Interviewer: The target is oxidized purine nucleoside triphosphate hydrolase from Verrucomicrobiota: MQDRSSGFQWPAQWTPDILATLMFVVQDGKILLIRKKRGIGAGKVNGPGGKFEPGETALQCVLREVREELCIDVADAREMGVLNFSFTCGTIPEIRCHVFMASSFKGTPSETPEAEPFWCPVDGIPYDLMWQDDRFWLPAMLDGKRFEAFFTFEGDRMLEFSLKTGDCPGKEKQAPSASPSL

The starting minibinder is: QFSEIFRSLMELLRRFEEDGDPDEFFKDLMKLFKDDPEIQKEIREIFESNDDGEEFARKVFSLLFSR

A model of the two together, with the target as the first chain:
Amino acid sequence: MQDRSSGFQWPAQWTPDILATLMFVVQDGKILLIRKKRGIGAGKVNGPGGKFEPGETALQCVLREVREELCIDVADAREMGVLNFSFTCGTIPEIRCHVFMASSFKGTPSETPEAEPFWCPVDGIPYDLMWQDDRFWLPAMLDGKRFEAFFTFEGDRMLEFSLKTGDCPGKEKQAPSASPSL
Amino acid sequence: QFSEIFRSLMELLRRFEEDGDPDEFFKDLMKLFKDDPEIQKEIREIFESNDDGEEFARKVFSLLFSR
């Protein structure tokens, strides 16, 4: 497993306040992204996704969110990694985000009040319009690697991080088969 | 980089953490989201249902990070 780190180590007993998802559909060298129209990230580029509803698995959540935000039904979603976010301010919730990839869907990606979809070549991803952490893990995911990452933030500034990718000796069986967080 | 709204939100939170005034925090949030009446409505509902300013702030951030 390849590790990149600012020297920070996450506590073994960390738990999130919020569970969320992201989805990235990749076809023919292009990635489906959104321009967020509302909320925290308004004006930013991201993938579609959102917060779990009670009783959902990560897969159920991400499929629901993508249908709601882009009007498509993804068929072959697979979880590629987990992002964990902590903030120096205790008022901001700690977040675990399950990140999925897919290559096929039914329907036509459509603009909604929440988001405007667009296709982007994978080698032209506008990282400067995205959250600061994305440039650390998204390239590895697009290279087919699994990942687990931890990021700390002070306000809008990323401070420390730890990134582990599935290039570890021994393989791709680094299971995101961690049990459902019920 | 984070959006202009996120940076403004972080500054409002910093001020709230220093002075502990949830009424000022609420008023500033309404101004920040002046162009999004649906978010304003949700924030108002949280404000009216919570007596604790720190819990109000946590619920607002949970709402906003869910979007």

Designer: All structures and binding outcomes here are computed predictions, not measurements.

Interviewer: Does the binder's R58N/F61D variant retain less predicted affinity than the start?

Designer: Yes, it retains less. In helix 4, R58 rests on target T91 and F61 on target I92, but the variant has no reliable placement. Putting a charge against isoleucine may be costly, though either edit could be responsible.

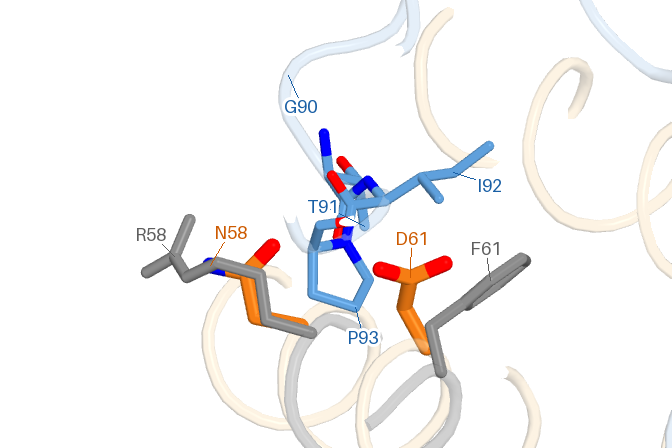
R58N/F61D laid onto the earlier pose by target T91 and I92, with old side chains gray, new ones orange and target residues blue. Dashes in these pictures mark polar contacts in a single prediction; the description keeps to bonds found in a majority of the models.

Interviewer: True or false: K27E costs some binding.

Designer: False; predicted binding is retained. Neither side chain at this helix 2 position steadily touches the target. The start remains the working design.

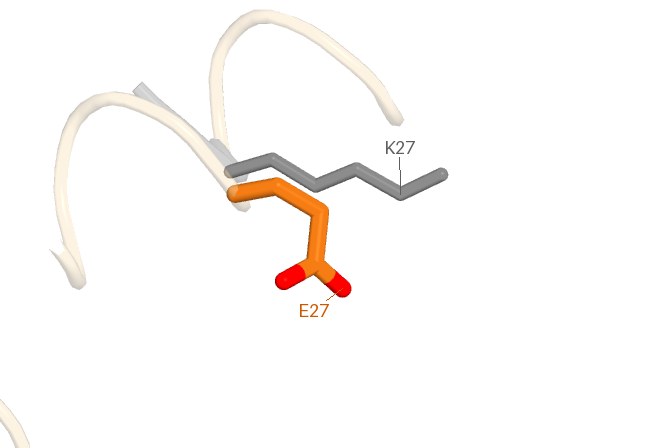
K27E, with no target residue close enough to draw.

Interviewer: So with Q1V/M10H/D36E, does binding go down?

Designer: No, it goes up in the prediction, and all three carry forward. In helix 1, H10 keeps methionine's contact with target G155 but loses target I92. Positions 1 and 36 at most graze the target. Binder E17 gains hydrogen bonds to the backbone of target G90 and T91, which may help, but no single edit earns the credit.

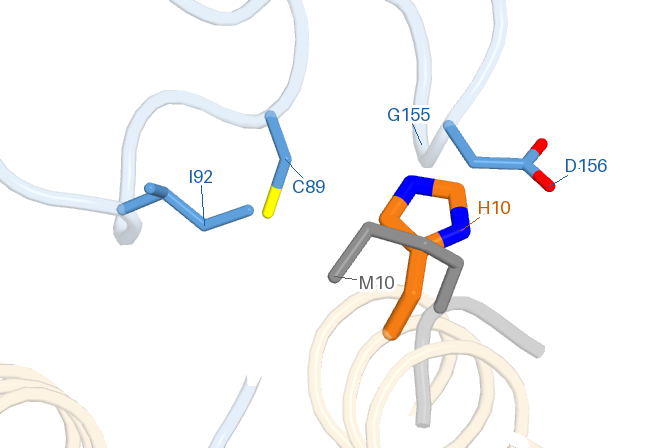
M10H by target C89, I92, G155 and D156.

Interviewer: Tell me whether the reversal E36D affects binding.

Designer: It isn't predicted to, so E36 stays. Aspartate in this loop only brushes target R38, suggesting that position 36 matters little to the previous gain.

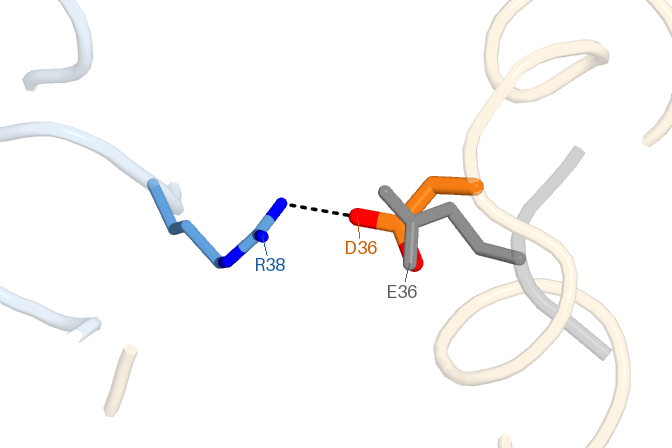
E36D by target R38.

Interviewer: Say whether E17V/L64F raises binding.

Designer: It doesn't; predicted binding falls sharply, with no dependable pose. Valine cannot make E17's side-chain hydrogen bonds, and phenylalanine may crowd target I40, where L64 packs and makes a backbone hydrogen bond. This round cannot separate those possibilities.

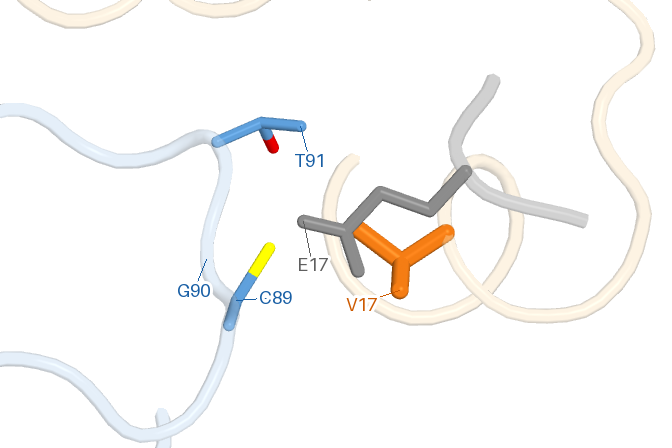
E17V by target C89, G90 and T91.

Interviewer: Is H10F/F33W/F65W bad news for binding?

Designer: Yes, the prediction is bad news. Beforehand, H10 touches target G155, F33 has no steady partner, and F65 lies against target I18, A20, K51 and I95. The bulkier variant cannot be placed reliably, so contacts don't explain the loss.

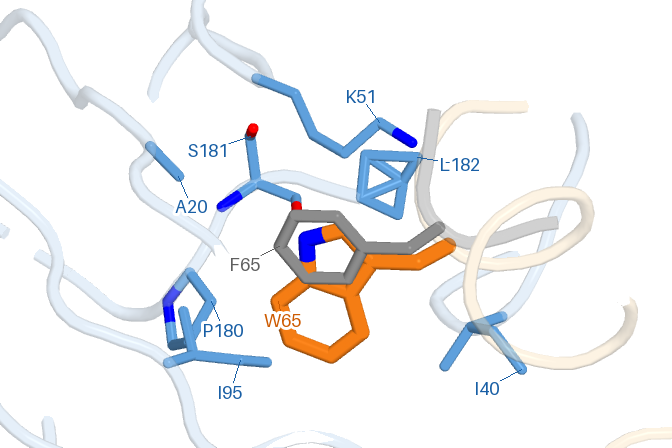
F65W by target A20, I40, K51 and I95.

Interviewer: Does L9Y/F33W/E54K retain less affinity than the working design?

Designer: No, it is predicted to hold more, and becomes the working design. Y9 packs against target I40, which leucine only grazes. Where E54 skims target T91, K54 hydrogen-bonds to the backbone of target C89 and touches G90; lysine can donate such a bond, unlike glutamate. W33 has no steady contact. The pose also shifts, further blurring the credit.

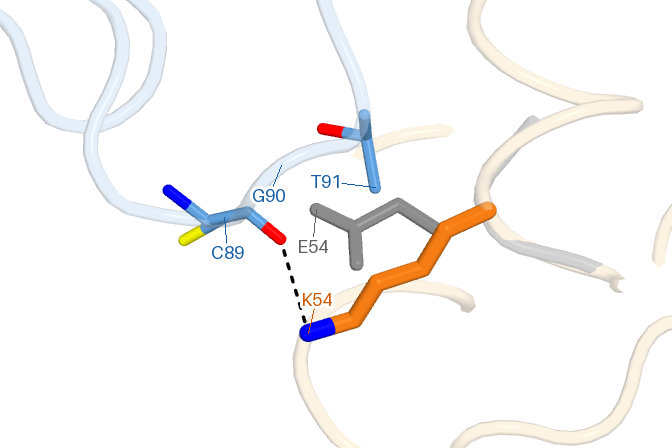
E54K by target C89, G90 and T91, with the old binder laid onto the new pose.

Interviewer: True or false: H10F alone costs binding.

Designer: False; it gains predicted binding and is kept. H10 has no steady contact by now, whereas F10 reaches target W131, G155 and D156. A larger, nonpolar ring probably suits that tryptophan-lined patch. Binder F6 also trades target R38 for G41, K44 and W131.

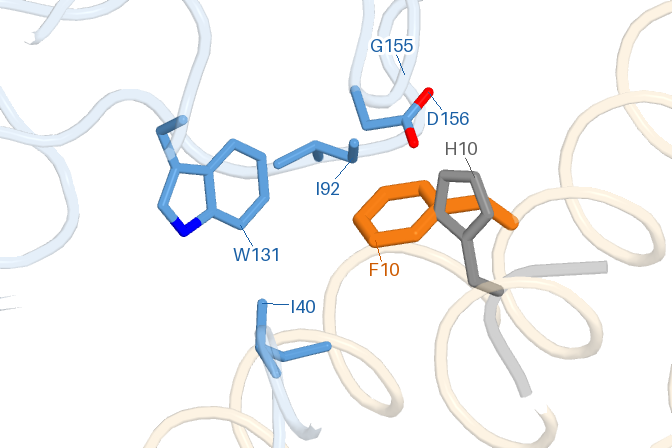
H10F by target W131, G155 and D156.

Interviewer: If I introduce V1S, does binding go down?

Designer: No, it is expected to hold steady, and V1 stays. Neither residue engages the target consistently, although binder F6 changes partners.

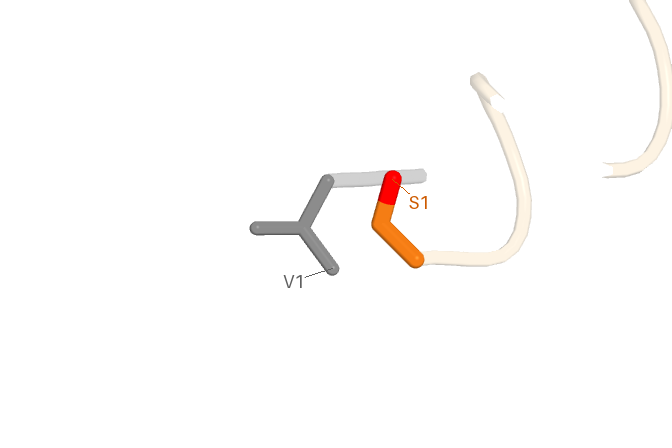
V1S, with no target residue close enough to draw.

Interviewer: Tell me whether F10L/R58W/S66E affects binding.

Designer: It seems to: modelled binding weakens greatly, leaving no trustworthy pose. S66 only brushes target K51, but F10's ring is gone, and so is R58. That arginine forms a salt bridge with target D17 and lies along target G90 through P93. Tryptophan cannot replace its charge, one plausible cause.

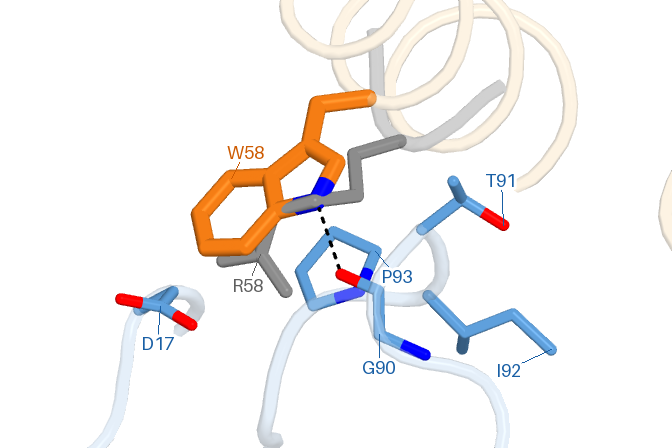
R58W by target D17 and G90 through P93.

Interviewer: Say whether E17V/F65W raises binding.

Designer: It does in the prediction, and both carry forward. V17 gives up a hydrogen bond to target T91 but still touches target C89, a reasonable partner for a nonpolar side chain. W65, in the tail, keeps target A20, K51 and I95 while losing I18. Both edits appear in earlier losing combinations, so accompanying residues seem to matter.

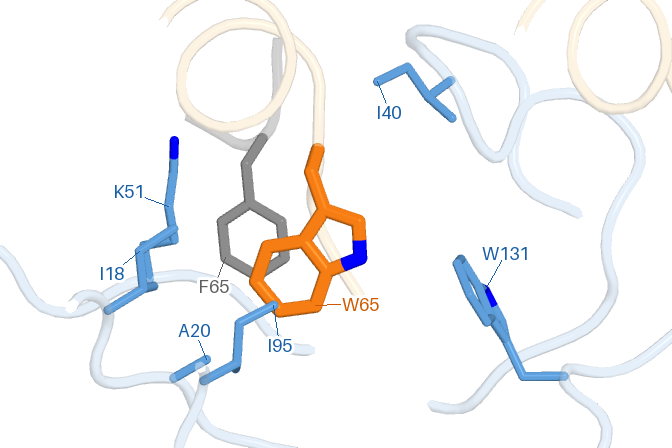
F65W by target I18, A20, K51 and I95.

Interviewer: Is F6S/R58L bad news for binding?

Designer: Yes, predicted binding is weaker. F6 in helix 1 spans target I40, K44, W131 and D156, while serine just hydrogen-bonds to the I40 backbone. L58 still lies along target G90 through P93, but loses the salt bridge to target D17 and a backbone hydrogen bond with T91. Both edits could contribute.

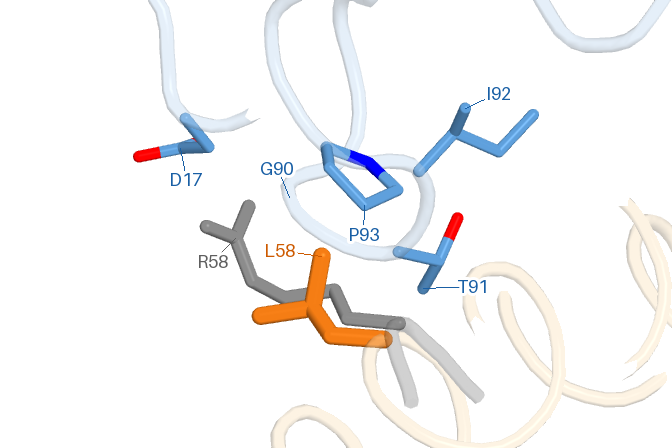
R58L by target D17 and G90 through P93.

Interviewer: Does S3L/F6V/K54Q retain less affinity than the working design?

Designer: Yes, far less, as modelled. L3 settles against target G43, which serine only skims, and Q54 preserves lysine's contacts. V6 touches target G41 and A42 instead of phenylalanine's partners, making the lost ring the likeliest cause.

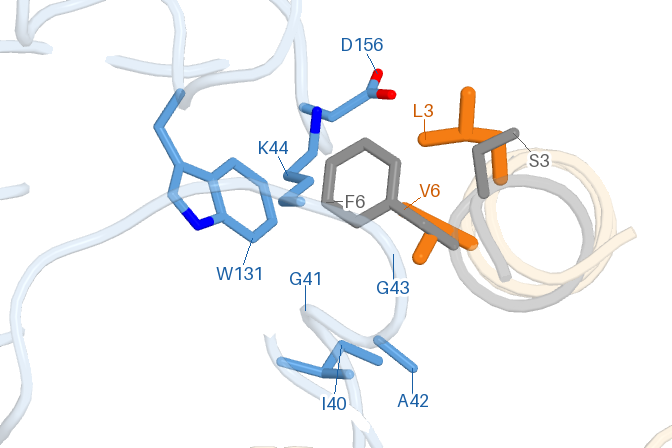
S3L/F6V by target I40 through K44, W131 and D156.

Interviewer: True or false: F6V/R58L costs binding.

Designer: True, much predicted binding is lost. V6 keeps only target I40, and L58 again lacks the salt bridge. This fares worse than F6S/R58L, so hydrophobicity alone seems insufficient at position 6. Valine offers neither the ring's reach nor serine's hydrogen bond.

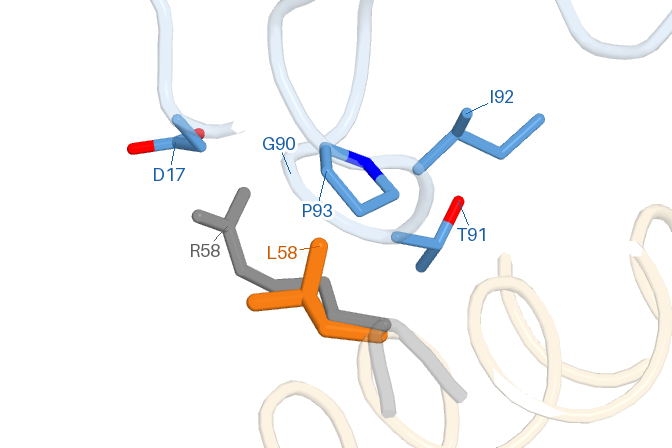
R58L by target D17 and G90 through P93.

Interviewer: So with F10V/R58Q/L64Y, does binding go down?

Designer: Yes, it drops steeply in the prediction, and the pose is uncertain. The edits shrink the side chain facing target W131, remove the charge facing target D17 and add bulk beside target I40. Any of these might hurt.

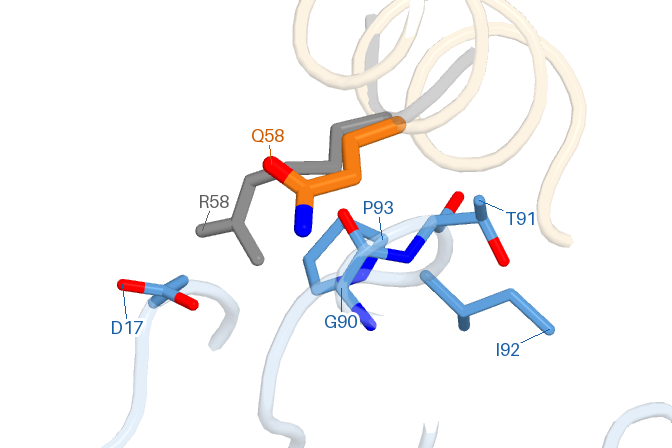
R58Q laid onto the earlier pose by target D17 and G90 through P93.

Interviewer: Tell me whether L13G/K54L affects binding.

Designer: It seems to: computed binding weakens greatly. L13 covers target T91 and I92, whereas glycine hardly reaches T91 and may loosen helix 1. L54 touches target T91 but loses lysine's hydrogen bond to target C89.

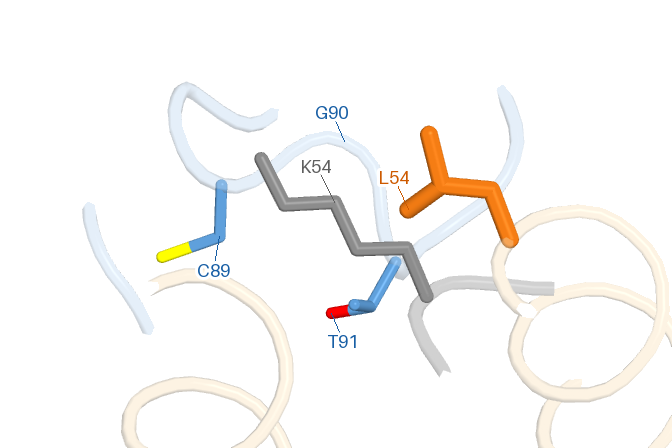
K54L by target C89, G90 and T91.

Interviewer: Say whether F6W/S62L raises binding.

Designer: It doesn't; it lowers predicted binding. W6 hydrogen-bonds to the backbone of target G39 and keeps I40, but leaves K44, W131 and D156, perhaps because it is too large. L62 swaps a backbone hydrogen bond to target K51 for packing against target I18 and P93. Binder R58 also loses its salt bridge.

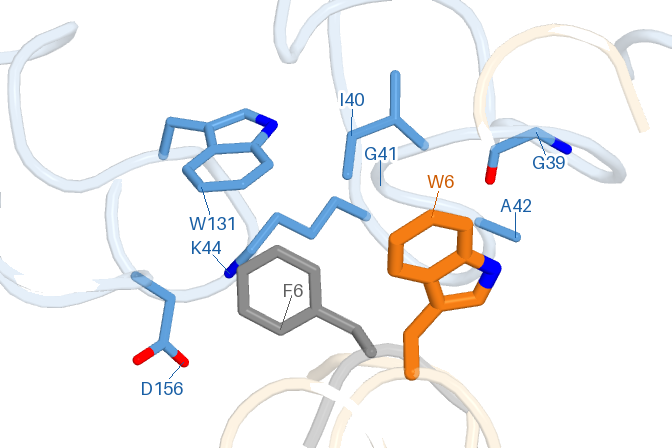
F6W by target G39, I40, K44, W131 and D156.

Interviewer: Which design comes out best?

Designer: The working design after E17V/F65W, predicted to bind far better than the start, with a confidently modelled interface. It carries Q1V/L9Y/M10F/E17V/F33W/D36E/E54K/F65W: VFSEIFRSYFELLRRFVEDGDPDEFFKDLMKLWKDEPEIQKEIREIFESNDDGKEFARKVFSLLWSR

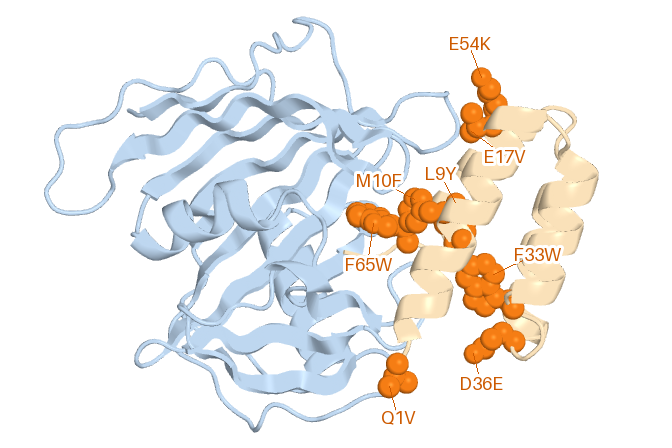
The final complex, with the target pale blue, the binder pale orange and side chains that differ from the start as orange spheres.

Interviewer: What does this target want from a binder?

Designer: The predictions favor phenylalanines at binder positions 6 and 10, against target I40, W131 and D156. F10 has the cleanest evidence, since it helps as a lone edit. Binder Y9, W33, F61 and L64 add aromatic or aliphatic packing around target I40.

Along the target's C89 to P93 loop, they favor nonpolar cover from binder L13, V17 and F61, a hydrogen-bond donor at 54, and arginine at 58 to reach target D17. In the binder's tail, aromatic W65 meets target A20, K51 and I95, while R67 pairs with target D133 and D134.

They disfavor combinations that resize F6, shrink F10 or L13, remove R58's charge, put a charge at 61 or put a ring at 64. Context matters, though: H10F, F33W and F65W lose together in one background, yet all belong to the best design.